User: The target is Tim8, a mitochondrial import inner membrane translocase subunit from Neurospora crassa.

Target sequence: MDIPQADLDLLNEKDKNELRGFISNETQRQRVQGQTHALTDSCWKKCVTSPIKTNQLDKTEAVCMADCVERFLDVNLTIMAHVQKITRGGSK

Starting binder: MKKEEVLEALKFFKKKTKNPEIKKQLEKMINEVESMSDEEVEEKFKSNSSGNLLIILVVKVYFAFKKKKKLALN

This is the structural model for those sequences.
């Protein structure tokens, strides 16, 4: 059965945790899809400026795309480290 | 997503990156994926539930870019 409130009350803690894990994973999956689309679109606009001749990346496009994604990774790693510093050490 | 495809994407970025810290992270990701079975890799990318979301994002962007270029050619 789907999910009447009475059935939820009968679930043990393990089953409740499994349900929470599923919902969290779906939220994360949607987030990754959104970030993927946004980053792809951003890097495409920056790096693909010439008419398309082949289905493979030429050297210039490959370097530009790698650099574009790398900057995104740098920003994400820096933001996470900074937030962690604020929550642990900076807040004291 | 196939294990071979995941490794193709990670090795692409490892070869092109000039940042040694990111290169180290990519090497770690490649070693982790190489130790997985094909089924483990597919499940990880199907669920997007990996603790390392950057692996999934990097690989998905790589193939989305190639797919978009293929579609633009046609």
């Amino acid at each position: 059965m789907d999910i009447p409130q009475a059935d939820l009350d009968l679930l043990n803690e393990k089953d409740k945790n499994e349900l929470r894990g599923f919902i969290s994973n779906e939220t994360q999956r949607q987030r990754v899809q959104g970030q993927t689309h946004a980053l792809t679109d951003s890097c495409w606009k920056k790096c693909v400026t010439s008419p398309i001749k082949t289905n493979q990346l030429d050297k210039t496009e490959a370097v530009c795309m790698a650099d574009c994604v790398e900057r995104f990774l740098d920003v994400n790693l820096t933001i996470m480290a900074h937030v962690q510093k604020i929550t642990r050490g900076g807040s004291k | 997503m196939k294990k071979e495809e995941v490794l193709e994407a990670l090795k692409f970025f490892k070869k092109k990156t000039k940042n040694p810290e990111i290169k180290k992270q990519l090497e770690k990701m490649i070693n982790e994926v190489e130790s997985m079975s094909d089924e483990e890799v597919e499940e990880k990318f199907k669920s997007n539930s990996s603790g390392n979301l950057l692996i999934i994002l990097v690989v998905k962007v790589y193939f989305a870019f190639k797919k978009k270029k293929k579609l633009a050619l046609n």

Reply: All structures and outcomes here are model-based predictions, untested by experiment.

User: The binder's S47 in helix 3 grazes target N25. In helix 4, its L57 touches target Q35, T36 and F72, and its K68 meets target D41 and W44. Classify the predicted effect of S47T, L57I and K68R on affinity: enhancing, neutral, or detrimental?

Reply: Enhancing, as modelled, so this design becomes the reference. T47 has no stable contact, I57 drops target T36, and R68 keeps the D41 salt bridge and W44 contact. Isoleucine may fit better, but this design cannot separate the changes.

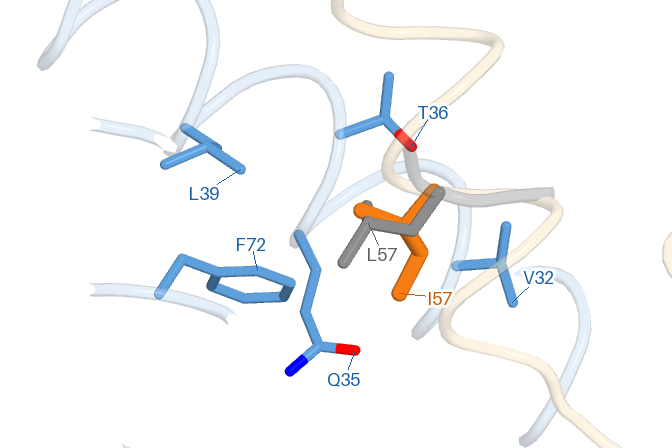
L57I near target Q35, T36 and F72, with the old side chain gray, the new orange and the target blue. In every panel, a dashed line is a polar contact in that particular model; a bond that most other predictions lack is treated as absent in the text.

User: Binder loop residue N19 contacts target E70, and L53 in helix 4 touches target Q28 and V32. Do N19R and L53P leave predicted binding intact?

Reply: Yes, essentially untouched, and the reference stays. R19 adds a salt bridge to target D74, while P53 only brushes V32. The effects could be small or could cancel.

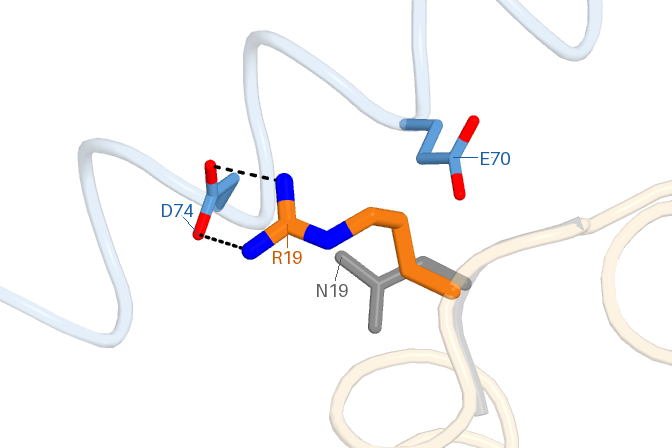
N19R beside target E70 and D74.

User: Binder I57 rests against target Q35 and F72. With I57W, is the binder expected to become less sticky?

Reply: Yes, less sticky in the prediction, so I57 stays. Tryptophan reaches target V32, L39, V69, F72 and L73 and hydrogen-bonds to T36, but binder L26, N48 and L53 lose contacts. Its bulk may displace neighbouring parts of the interface.

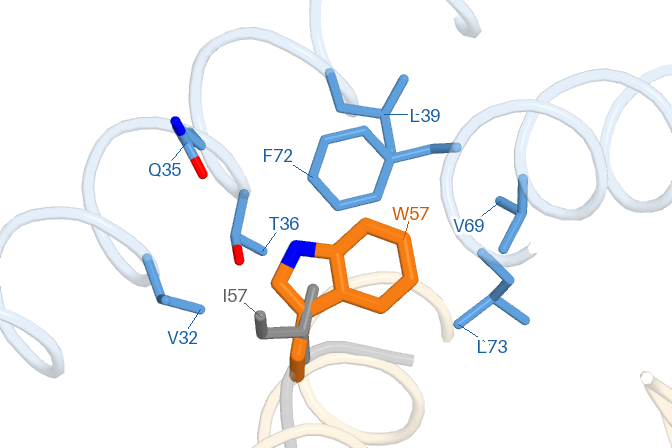
I57W among target V32, T36, L39, V69, F72 and L73.

User: Binder R68 pairs with target D41 and leans on W44. Which better describes R68F: a stronger predicted binder than the reference, or a weaker one?

Reply: Neither; it is modelled as equivalent, and R68 stays. F68 lies against target T40 and W44, and that packing may offset the lost salt bridge.

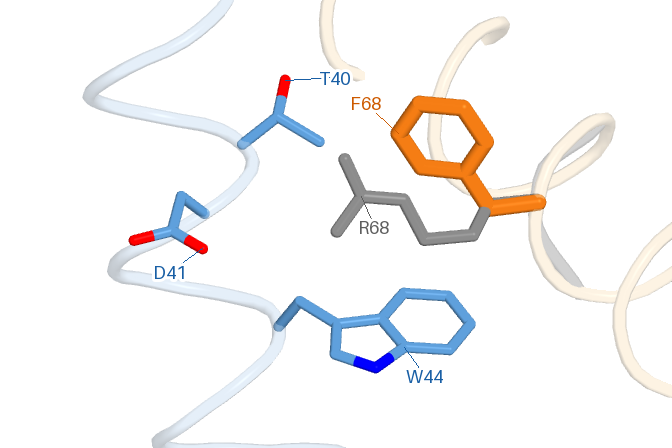
R68F near target T40, D41 and W44.

User: Binder loop residue N48 touches target R29 and V32, and L53 meets Q28 and V32. Binder K69 in helix 4 lies along target W44, I52 and N55 to L57, bonding to Q56's backbone and E61. How would you classify N48D, L53V and K69F together?

Reply: Neutral for predicted affinity, so none is kept. D48 adds a hydrogen bond to target Q33, and V53 retains its partners. F69 trades lysine's polar bonds for packing that extends to target V48, suggesting the charge is dispensable.

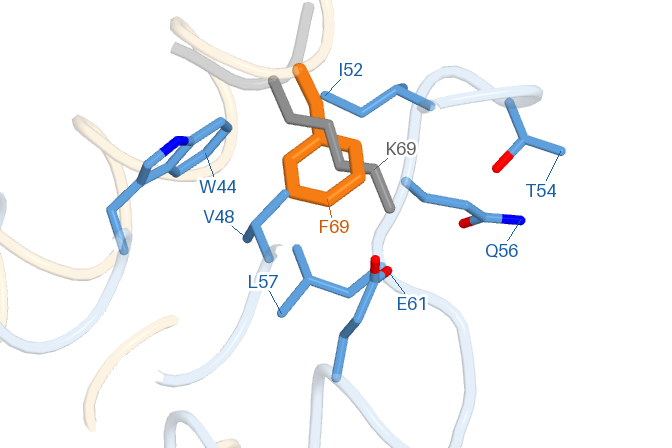
K69F among target W44, V48, I52, Q56, L57 and E61.

User: In binder helix 4, L54 touches target F72, L73, N76 and L77, and I57 touches Q35 and F72. Do L54N and I57T leave binding intact?

Reply: Yes, predicted binding hardly moves, and the reference stands. N54 keeps only target L73, while T57 leaves F72 and hydrogen-bonds to Q35. That bond may compensate for lost hydrophobic contact.

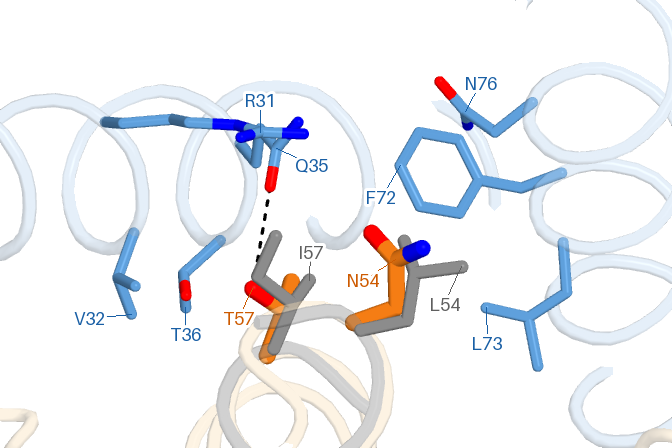
L54N and I57T near target Q35, F72, L73 and N76.

User: In binder helix 1, F12 covers target A62 and M65, and F13 covers M65, A66 and V69. Binder V58 in helix 4 meets target V69 and L73. Do F12L, F13M and V58Q make the binder less sticky?

Reply: Yes, it is predicted to be less sticky, and they are dropped. L12 keeps only target A62, M13 skims M65 and A66, and Q58 hydrogen-bonds to A66's backbone. Binder T17 and N19 lose their bonds to target E70. Removing aromatic rings or adding polarity probably suits this hydrophobic patch poorly.

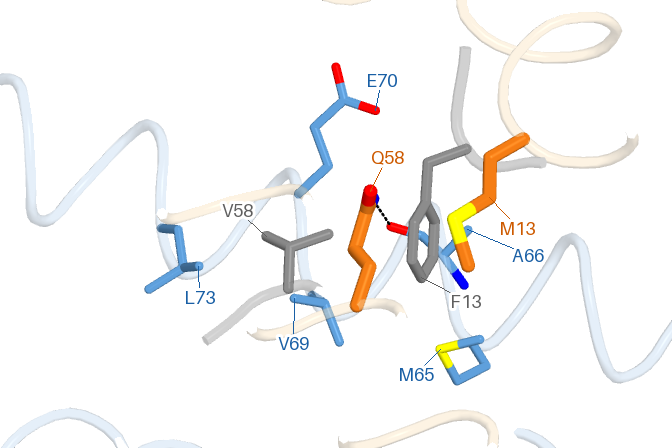
V58Q and F13M near target M65, A66, V69, E70 and L73.

User: Binder N19 hydrogen-bonds through its backbone to target E70. Does N19R alone give a stronger binder or a weaker one?

Reply: Neither; computed binding is equivalent, and N19 stays. Arginine keeps that bond and pairs with target D74, while binder T17 loses its E70 bond. The salt bridge may gain little over contact with water.

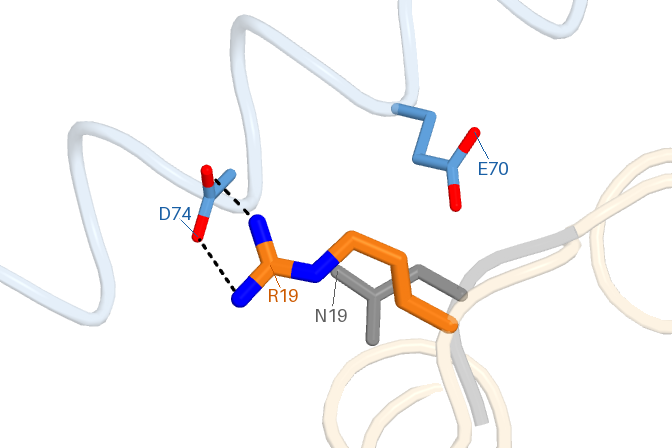
N19R with target E70 and D74.

User: Binder L53 meets target Q28 and V32, and L54 meets target F72, L73, N76 and L77. Are L53P and L54P together enhancing, neutral, or detrimental?

Reply: Neutral in the prediction, and neither is adopted. P53 only grazes its partners, and P54 retains just target N76. Helices often tolerate proline near their start, but the contacts don't explain why the lost packing costs so little.

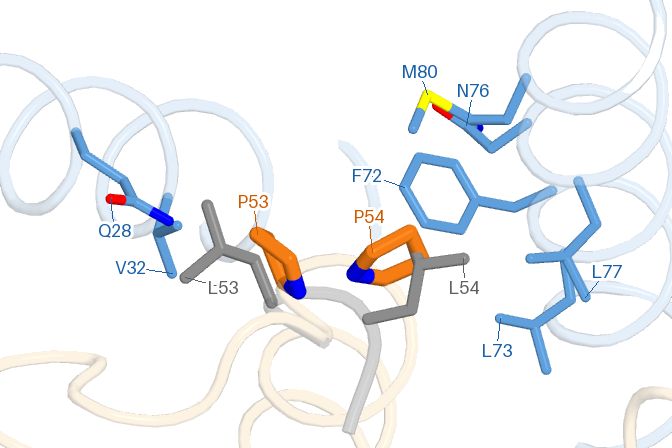
L53P and L54P near target Q28, V32, F72, L73, N76 and L77.

User: Binder V61 in helix 4 sits against target T36 and L39. Does V61I leave binding intact?

Reply: No, it slightly impairs predicted binding, so V61 stays. Isoleucine touches the same residues, while contacts shift elsewhere, with binder F12 losing target M65. There may be little room for the extra carbon.

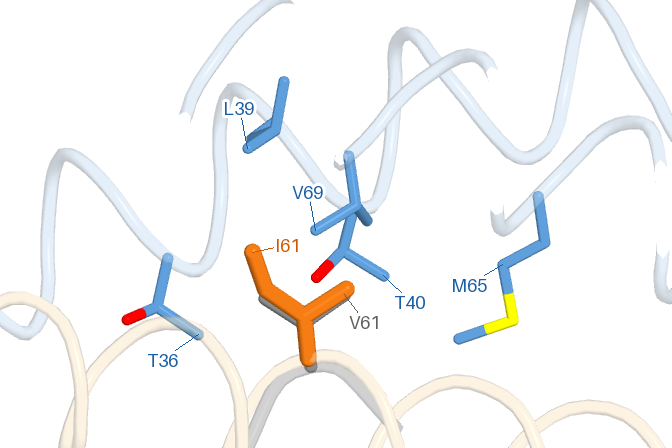
V61I near target T36, L39 and T40.

User: Binder K69 lies between target W44 and the I52 to L57 loop, bonding to Q56 and E61. With K69V, does the binder become less sticky?

Reply: No, it is predicted to become stickier, and this is the new reference. Valine gives up the polar bonds and target I52 but still touches target W44, N55, Q56 and L57. Binder A64, F65 and R68 gain contact with target T40, so the helix may settle more favorably.

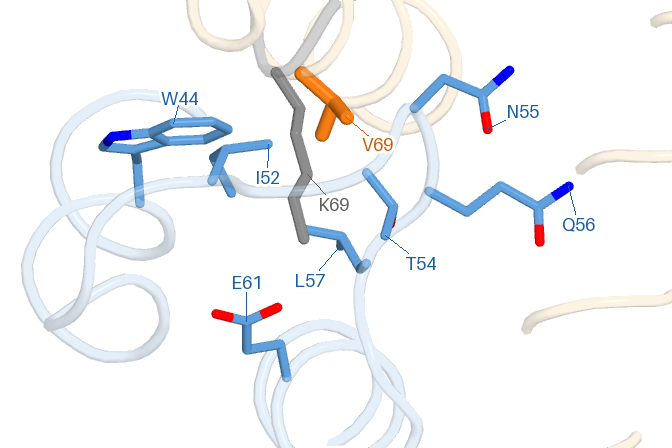
K69V among target W44, N55, Q56, L57 and E61.

User: Binder I57 contacts target Q35 and F72. Is the reversion I57L a stronger binder than the reference, or a weaker one?

Reply: A weaker one, as modelled, so I57 stays. Leucine regains target T36, but binder L26 loses target L73 and binder L54 loses F72. Since threonine is tolerated in combination and tryptophan fares worse, branching close to the backbone may suit this site.

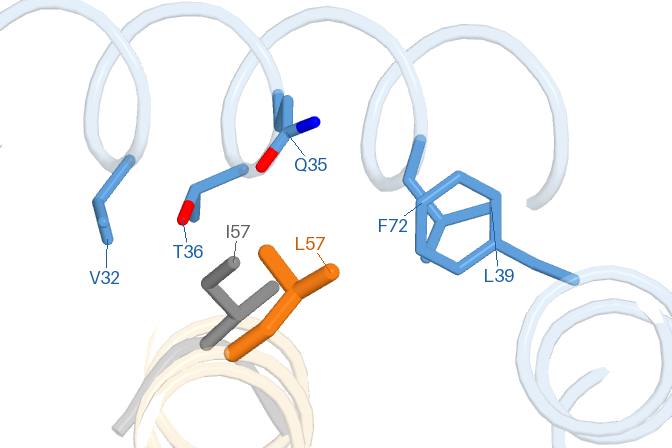
I57L near target Q35, T36 and F72.

User: Binder Q25 in helix 2 touches target L77, and L54 touches target F72, L73, N76 and L77. Binder V69 meets target W44 and N55 to L57. Classify the effect of Q25M, L54N and V69L.

Reply: Neutral for predicted affinity, leaving the reference in place. M25 keeps target L77, N54 retains only F72 and N76, and L69 adds I52. Gains and losses may balance.

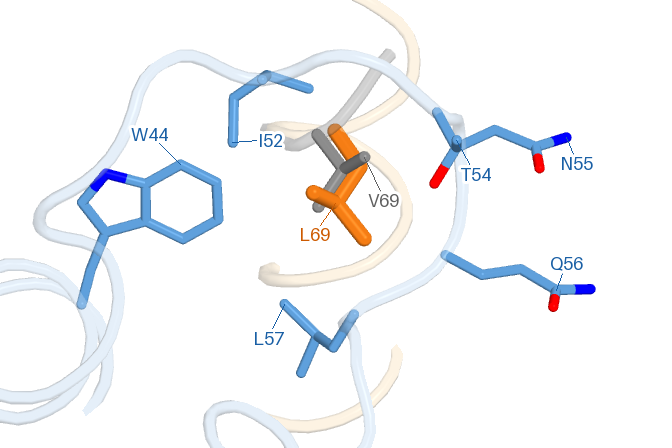
V69L among target W44, I52, N55, Q56 and L57.

User: Binder L73, at the end of helix 4, touches target K53, T54 and N55. Does L73V leave binding intact?

Reply: Yes, essentially untouched in the prediction, and the change is not kept. Valine loses target K53, a peripheral contact that probably contributes little.

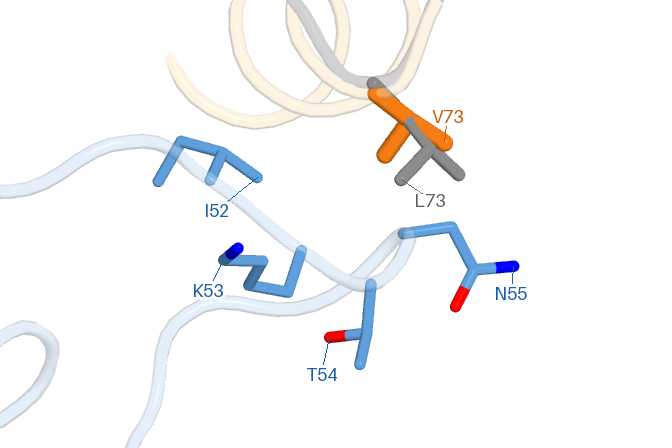
L73V beside target I52, K53, T54 and N55.

User: Binder loop residue T17 hydrogen-bonds to target E70, and binder V69 meets target W44 and N55 to L57. With T17A and V69L, is the binder less sticky?

Reply: No, it is modelled as stickier and becomes the reference. A17 only brushes target E70, which now bonds to the backbone of binder K18. Binder L69 and L73 both gain target I52. Either the rearranged bonding or the fuller packing could help, as neither change is tried alone.

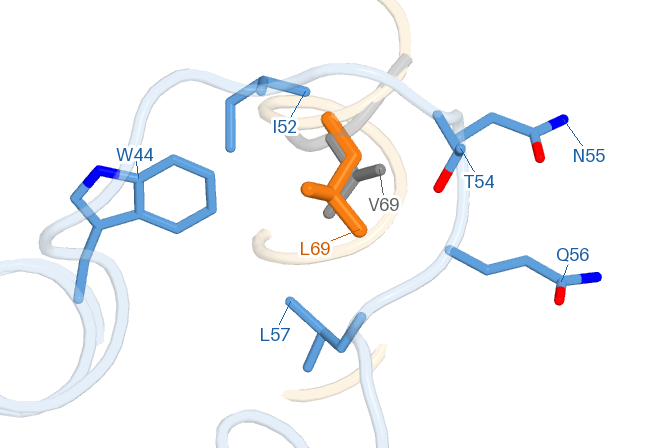
V69L beside target W44, I52 and T54 to L57.

User: Binder N19 still bonds to target E70, and L53 touches target Q28 and V32. On this reference, do N19R and L53P give a stronger binder or a weaker one?

Reply: Neither; predicted binding is equivalent, and the reference holds. R19 again pairs with target D74, and P53 only skims Q28 and V32. Neither side chain appears decisive.

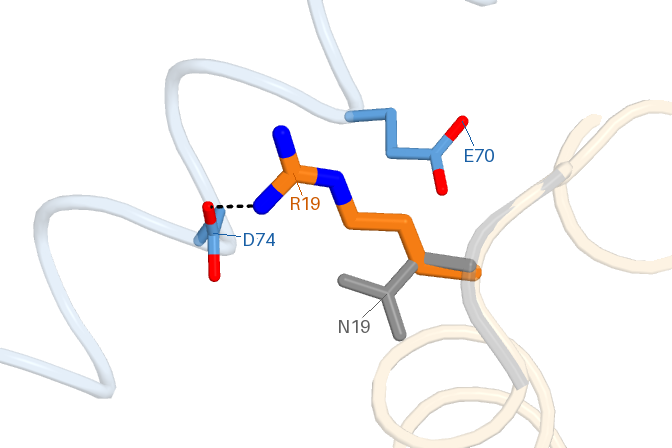
N19R near target E70 and D74.

User: Which design is best overall, and what does this target want from a binder?

Reply: The best carries T17A, S47T, L57I, K68R and K69L. It is predicted to be far better than the start, with moderate confidence in its interface.

Final binder: MKKEEVLEALKFFKKKAKNPEIKKQLEKMINEVESMSDEEVEEKFKTNSSGNLLIIIVVKVYFAFKKRLKLALN

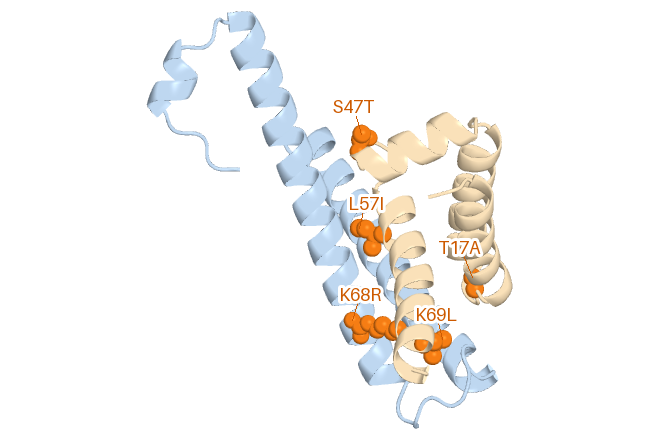
The final complex, with the target pale blue, the binder pale orange and side chains that differ from the start as orange spheres.

The predictions favor a largely hydrophobic face on binder helix 4. I57 suits target Q35 and F72 better than leucine or tryptophan, and V61 suits target T36 and L39 slightly better than isoleucine. Binder F65, R68 and L69 gather around target W44. Position 68 accepts arginine or phenylalanine, while 69 appears to prefer an aliphatic side chain, valine or leucine, to lysine.

They also favor keeping the binder's aromatic F12 and F13 and nonpolar V58 over the target surface from A62 to L73, with the backbone of binder K18 and N19 bonding to target E70. Binder positions 53, 54 and 73 tolerate the changes tried, and an added salt bridge to target D74 brings no clear predicted gain. The models argue against extra bulk at binder positions 57 and 61, and against removing the aromatic pair while making 58 polar.